# Editing a nanobody against a Microvirga DUF6538 protein

The starting design is a 122-residue nanobody, modelled against strands, a helix and nearby loops of a DUF6538 domain-containing protein from Microvirga.

Target sequence: MVLKMASPWKDPKSGVFYLRVRVPTDLRAKVKGQTIGLPIGDKIVQAKAGETVKASLRTRDPREAKVRFSTALTALNDYWEAVRKGSQRLS

Starting nanobody: QVQLQESGGGLVQAGGSLRLSCAASGNISSTDAMGWYRQAPGKEREFVASIISSGGTLYADSVKGRFTISRDNAKNTVYLQMNSLKPEDTAVYYCAVTRGVAGLNADAYAYWGQGTQVTVSS

Residues are numbered sequentially along each chain, not by an antibody scheme. The binder's CDR3 loop supplies most of the interface, reaching from the target strand at Gln34 to Gly37 across to the helix bearing Tyr79, Ala82 and Val83. CDR2 sits beside target Pro39, Gly41 and Ile44.

All structures and binding changes here come from computational prediction, not from measurement. Each mutant is made from, and compared with, the best design so far, called the parent sequence.

## 1. I52M

Problem: Ile52 in CDR2 rests against target Pro39 and Ile44. How does methionine fare in its place?

Solution: The mutant ranks lower, and the calculation cannot place it reliably on the target. A compact, branched side chain may suit this nonpolar patch better than a long, flexible one.

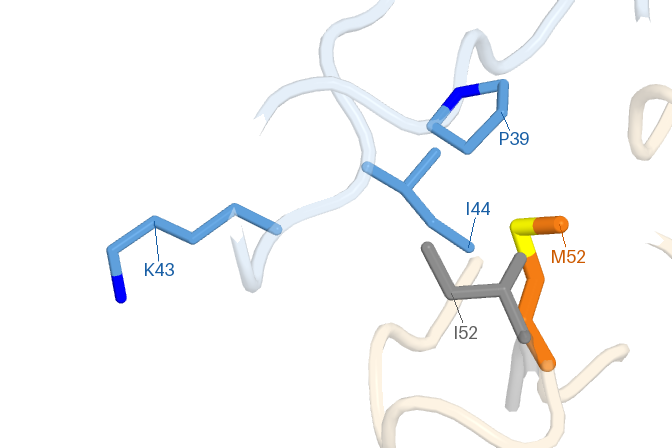
I52M beside target Pro39, Lys43 and Ile44, with the old side chain gray, the new one orange and target residues blue. These views use one predicted model apiece and draw its polar contacts as dashes; the text counts only contacts that most of the models share.

## 2. R99Y

Problem: Arg99 in CDR3 lies against Asp78 and Ala82 of the target helix. What happens with an uncharged, aromatic tyrosine?

Solution: The edit is predicted to be tolerated but is not kept. Tyrosine retains only the Ala82 contact, while binder Asn105 gains a hydrogen bond to the target Thr35 backbone. A positive charge near Asp78 appears dispensable.

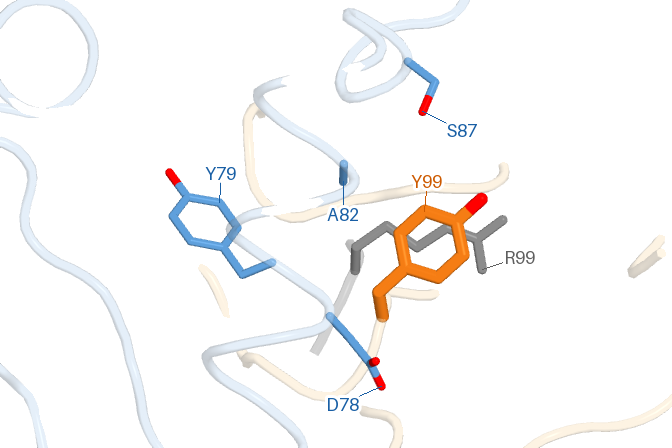
R99Y with target Asp78, Tyr79, Ala82 and Ser87.

## 3. R99L

Problem: Suppose the same arginine, against target Asp78 and Ala82, becomes a shorter, nonpolar leucine. What follows?

Solution: The rank is about the same, and Arg99 stays. Leucine only grazes target Tyr79 and Ala82, suggesting that close contact here contributes little.

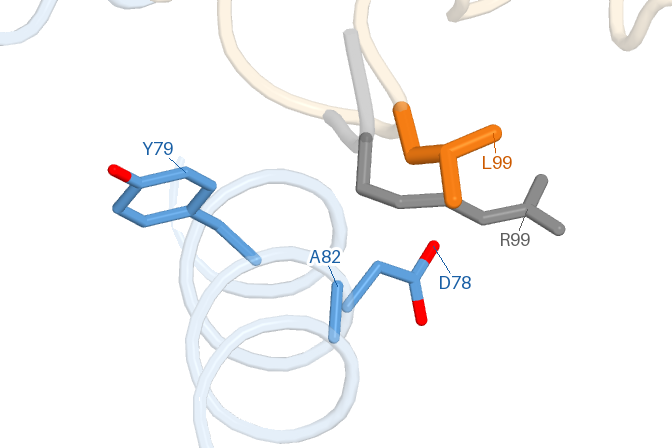
R99L with target Asp78, Tyr79 and Ala82.

## 4. G55P

Problem: Gly55 in CDR2 makes glancing contact with target Asp42. What does proline do here?

Solution: It gives a poorer predicted binder, with no dependable bound arrangement. Proline restricts the backbone and removes its amide hydrogen, so it may prevent a loop shape that glycine allows.

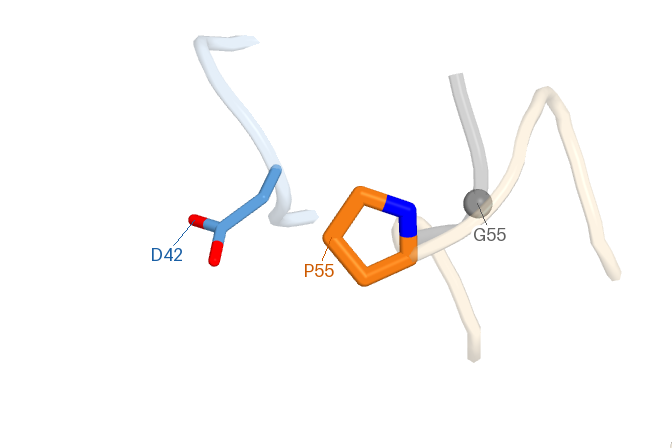
G55P laid onto the parent's pose, near target Asp42.

## 5. Y109L

Problem: Tyr109 in CDR3 touches target Val83 and Gly86, and its backbone hydrogen-bonds to Ser87. How does leucine compare?

Solution: The two rank about equally, so tyrosine remains. Leucine settles against target Ala82 and Ser87, and these contacts may offset those it gives up.

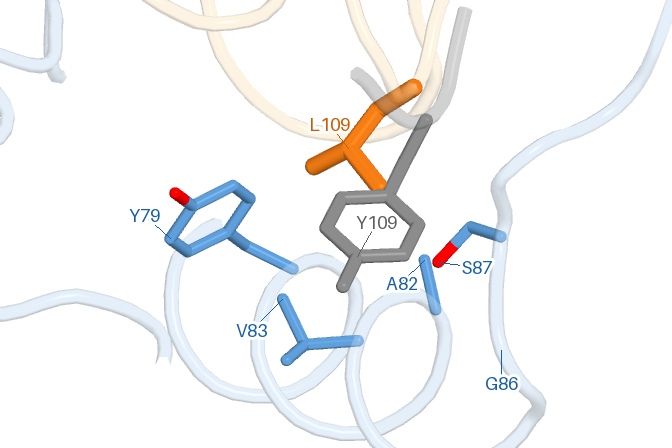
Y109L with target Tyr79, Ala82, Val83, Gly86 and Ser87.

## 6. G56Q

Problem: Gly56 in CDR2 brushes target Asp42, Lys43 and Ile44. What is the effect of a polar glutamine?

Solution: The calculation disfavors it and finds no trustworthy placement for the binder. There may be too little room for a side chain, or the loop may need glycine's backbone freedom.

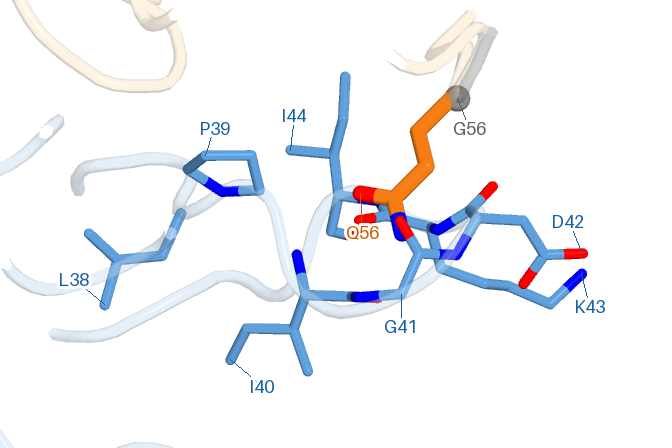
G56Q laid onto the parent's pose, beside target Leu38 through Ile44.

## 7. G56R

Problem: The same glycine, near target Asp42, Lys43 and Ile44, becomes a positively charged arginine. How does this mutant rank?

Solution: It ranks lower, and its position on the target is uncertain. Arginine could in principle pair with Asp42, but the similar result with glutamine points to size or backbone shape as the likelier issue.

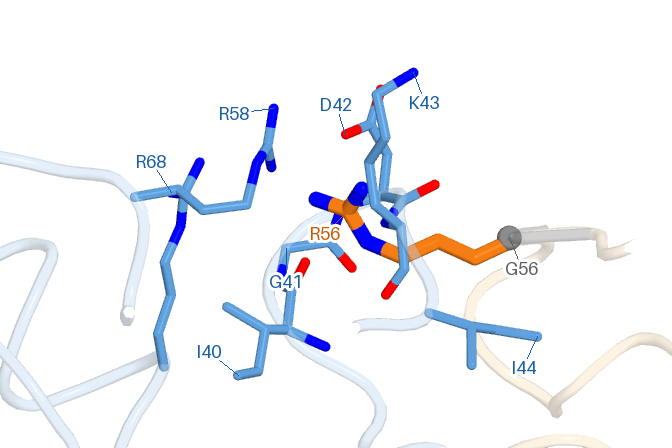
G56R laid onto the parent's pose, with target Ile40 through Ile44, Arg58 and Arg68.

## 8. S54M

Problem: Ser54 in CDR2 hydrogen-bonds to the backbone of target Gly41. What comes of exchanging it for methionine?

Solution: Predicted binding is essentially unchanged, and serine stays. Methionine lies against target Gly41 and Asp42, perhaps making up for the lost hydrogen bond with surface contact.

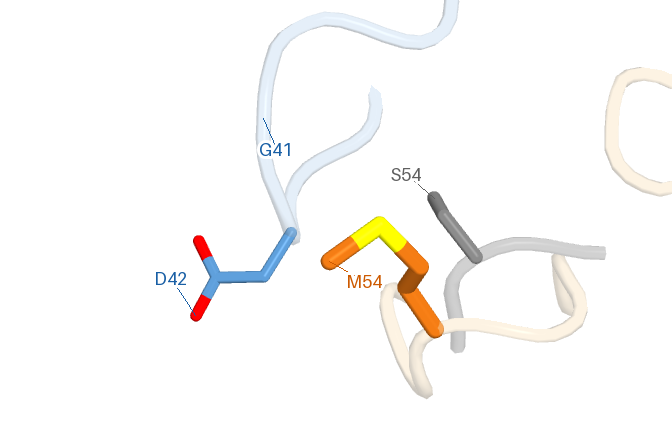
S54M with target Gly41 and Asp42.

## 9. A102V

Problem: Ala102 in CDR3 shares a backbone hydrogen bond with target Gly37 and touches both Gly37 and Ile44. How does the larger, branched valine fare?

Solution: This mutant is a far better predicted binder and becomes the parent sequence. Valine keeps the same partners. Elsewhere, binder Thr98 meets target Tyr79, binder Asn105 hydrogen-bonds to the target Thr35 backbone, and the binder Asp107 backbone bonds to target Gln34. Valine favors an extended backbone, so it may steady CDR3 along the target strand while filling more space over Gly37, which has no side chain.

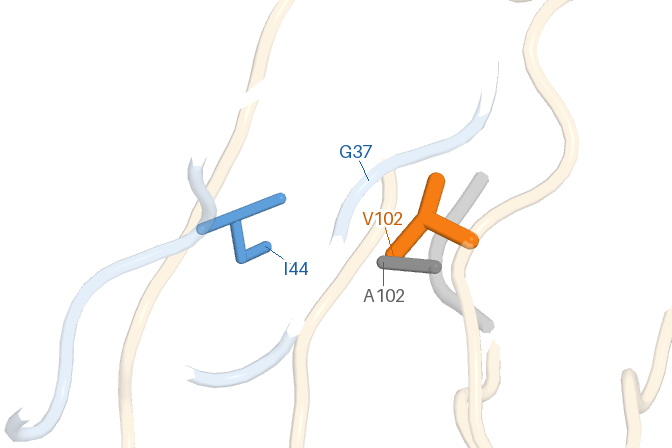
A102V with target Gly37 and Ile44.

## 10. A33I

Problem: Ala33 in CDR1 has no consistent contact with the target. What does a bulkier isoleucine bring?

Solution: The edit is predicted to be damaging. Isoleucine forms no lasting contact either. Binder Ile52 gains target Asp42, but binder Thr98 and Arg99 lose their contacts with the target helix. The added bulk may disturb the neighboring loops.

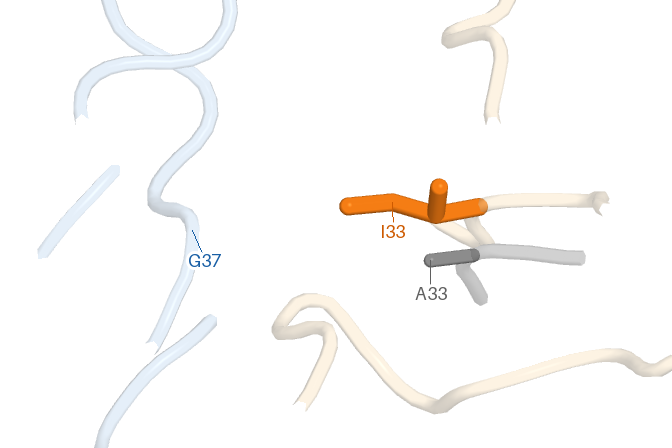
A33I with target Gly37.

## 11. Y109T

Problem: In the current parent sequence, binder Tyr109 leans on target Tyr79 and Val83, and its backbone hydrogen-bonds to Tyr79. What happens with a small, polar threonine?

Solution: The edit is expected to reduce affinity. Threonine touches target Tyr79, Ala82 and Val83 but lacks the backbone bond. Binder Thr98, Arg99 and Asn105 also lose their links to target Tyr79, Asp78 and Thr35, respectively. Since leucine is tolerated in the starting design, this wider loosening may matter more than the missing ring itself.

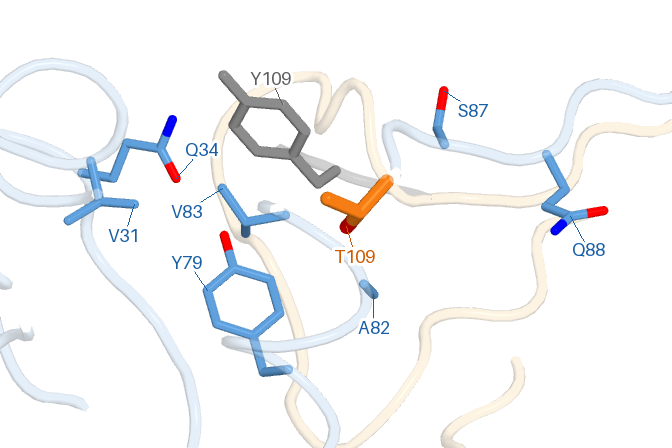
Y109T with nearby target residues, including Tyr79, Ala82 and Val83.

## 12. T98S

Problem: Thr98 in CDR3 contacts target Tyr79. Serine keeps the hydroxyl and omits the methyl group. What is the result?

Solution: The mutant ranks lower. Serine has no stable target contact, and the binder shifts. Its Gly56 gains a backbone hydrogen bond with target Asp42, and its Ala108 reaches Tyr79. However, binder Arg99 leaves target Ala82, and binder Leu104 loses both target Gln46 and a backbone bond with Thr35. The methyl group may help position CDR3 in this parent.

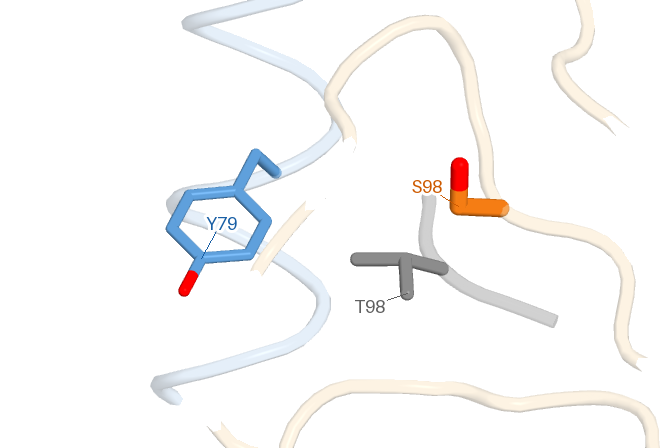
T98S with target Tyr79.

## 13. G103I

Problem: Gly103 in CDR3 only skims target Thr35. How does the design respond to a large, branched isoleucine?

Solution: The calculation strongly favors the edit, which joins A102V in the parent sequence. Isoleucine nestles against target Ile36 and Tyr79, bridging strand and helix. It probably buries nonpolar surface that glycine leaves uncovered, and it may stiffen the loop. The gain comes even though binder Thr98 loses Tyr79 and binder Ala110 loses a backbone hydrogen bond with target Gln88.

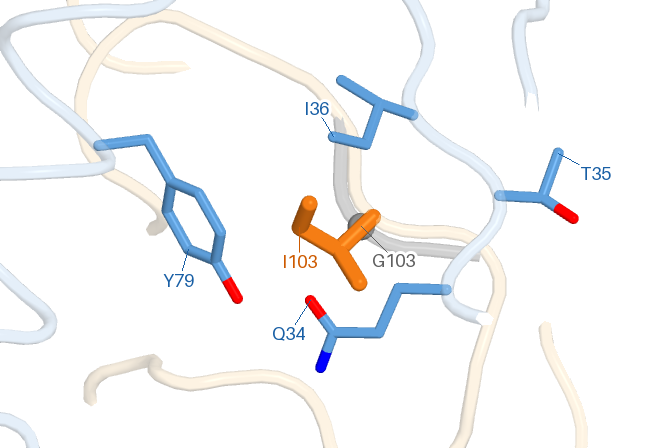
G103I with target Gln34, Thr35, Ile36 and Tyr79.

## 14. A106G

Problem: Ala106 in CDR3 makes no sustained target contact. What follows when it becomes glycine?

Solution: The result is a poorer predicted binder. Glycine also stays clear of the target, so contacts do not explain the drop. Extra flexibility may make the bound loop shape harder to hold.

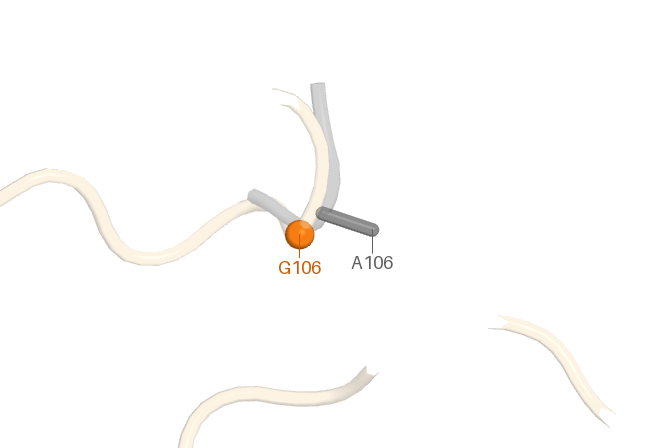
A106G, with no target residue near enough to draw.

## 15. S29F

Problem: Ser29 in CDR1 has no regular partner on the target. What does an aromatic phenylalanine do?

Solution: The edit is neutral in the calculation and is not carried forward. The ring finds no partner either, which may explain why. Elsewhere, binder Arg45 meets target Leu90 and binder Ala110 regains its backbone bond with target Gln88, without evident benefit.

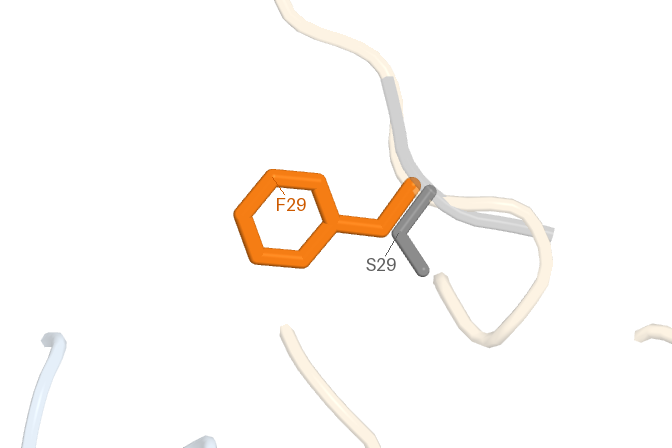
S29F, with no target residue near enough to draw.

## 16. N105S

Problem: Asn105 in CDR3 touches target Gln34 and hydrogen-bonds to the Thr35 backbone. How does the shorter serine compare?

Solution: It ranks about level, and asparagine stays. Serine makes both interactions, so either small polar residue seems adequate. Binder Arg45 also gains contact with target Leu90, and binder Asp107 with target Gln34 and Arg89.

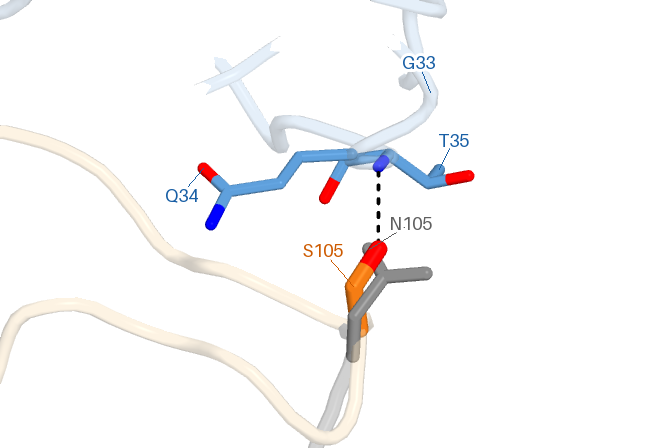
N105S with target Gly33, Gln34 and Thr35.

## 17. Y109T

Problem: With Ile103 in the binder, Tyr109 contacts target Lys30, Tyr79, Val83 and Gln88, and its backbone bonds to Tyr79. How does threonine fare in this setting?

Solution: Here it is predicted to be tolerated, though it is not adopted. Threonine again touches target Tyr79, Ala82 and Val83. Binder Leu104 trades target Gln46 for Ile36, and binder Asn105 adds hydrogen bonds to target Gly33 and Gln34. Binder Val101 and Ile103 lose target Leu76 and Ile36, respectively. The contrast with mutant 11 suggests that Ile103 makes the loop less dependent on Tyr109.

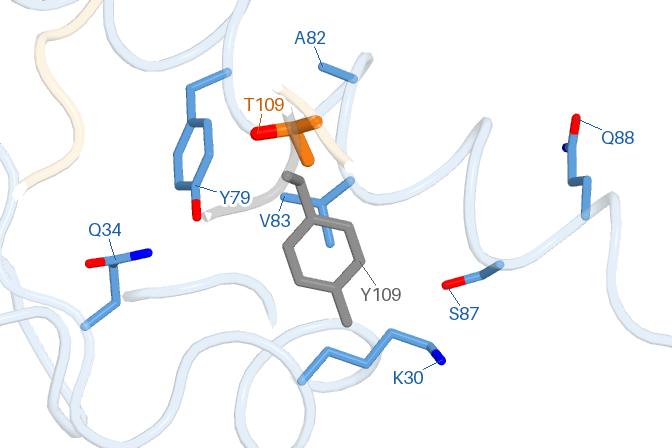
Y109T with nearby target residues, including Lys30, Tyr79, Ala82, Val83 and Gln88.

## What this target wants from a binder

The best design carries A102V and G103I. It ranks far higher than the start, and its interface is predicted with confidence.

Final nanobody: QVQLQESGGGLVQAGGSLRLSCAASGNISSTDAMGWYRQAPGKEREFVASIISSGGTLYADSVKGRFTISRDNAKNTVYLQMNSLKPEDTAVYYCAVTRGVVILNADAYAYWGQGTQVTVSS

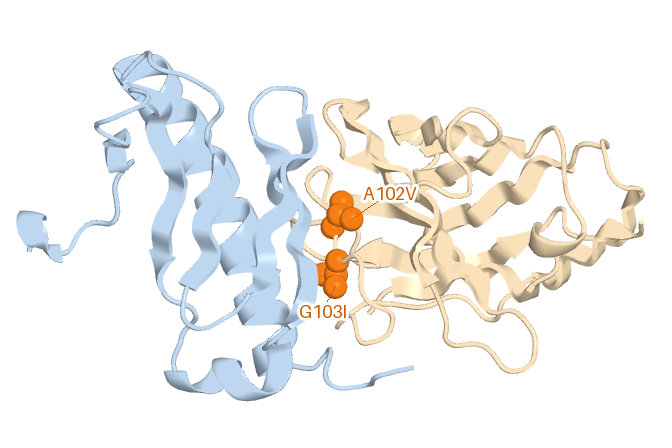
The final complex, with the target pale blue, the binder pale orange and the side chains changed by A102V and G103I as orange spheres.

The predictions favor a CDR3 that pairs with the target strand and covers the nonpolar surface between strand and helix. Binder Val102 and Leu104 form backbone hydrogen bonds with target Gly37 and Thr35, while binder Val101 and Ile103 both contact target Ile36 and Tyr79. Branched, hydrophobic side chains at binder positions 102 and 103 give the large predicted gains.

Around this core, the calculation accepts asparagine or serine at binder position 105 and quite different side chains at 29, 54 and 99. Tyrosine is the safer choice at 109, where tolerance of threonine depends on the rest of the loop.

In CDR2, the predictions favor keeping Ile52 against target Pro39 and Ile44, and avoiding proline at 55 or long side chains at 56. They also disfavor isoleucine at binder position 33, glycine at 106 and, in the parent tested, serine at 98, probably because residues with little target contact can still shape the loops that carry the interface.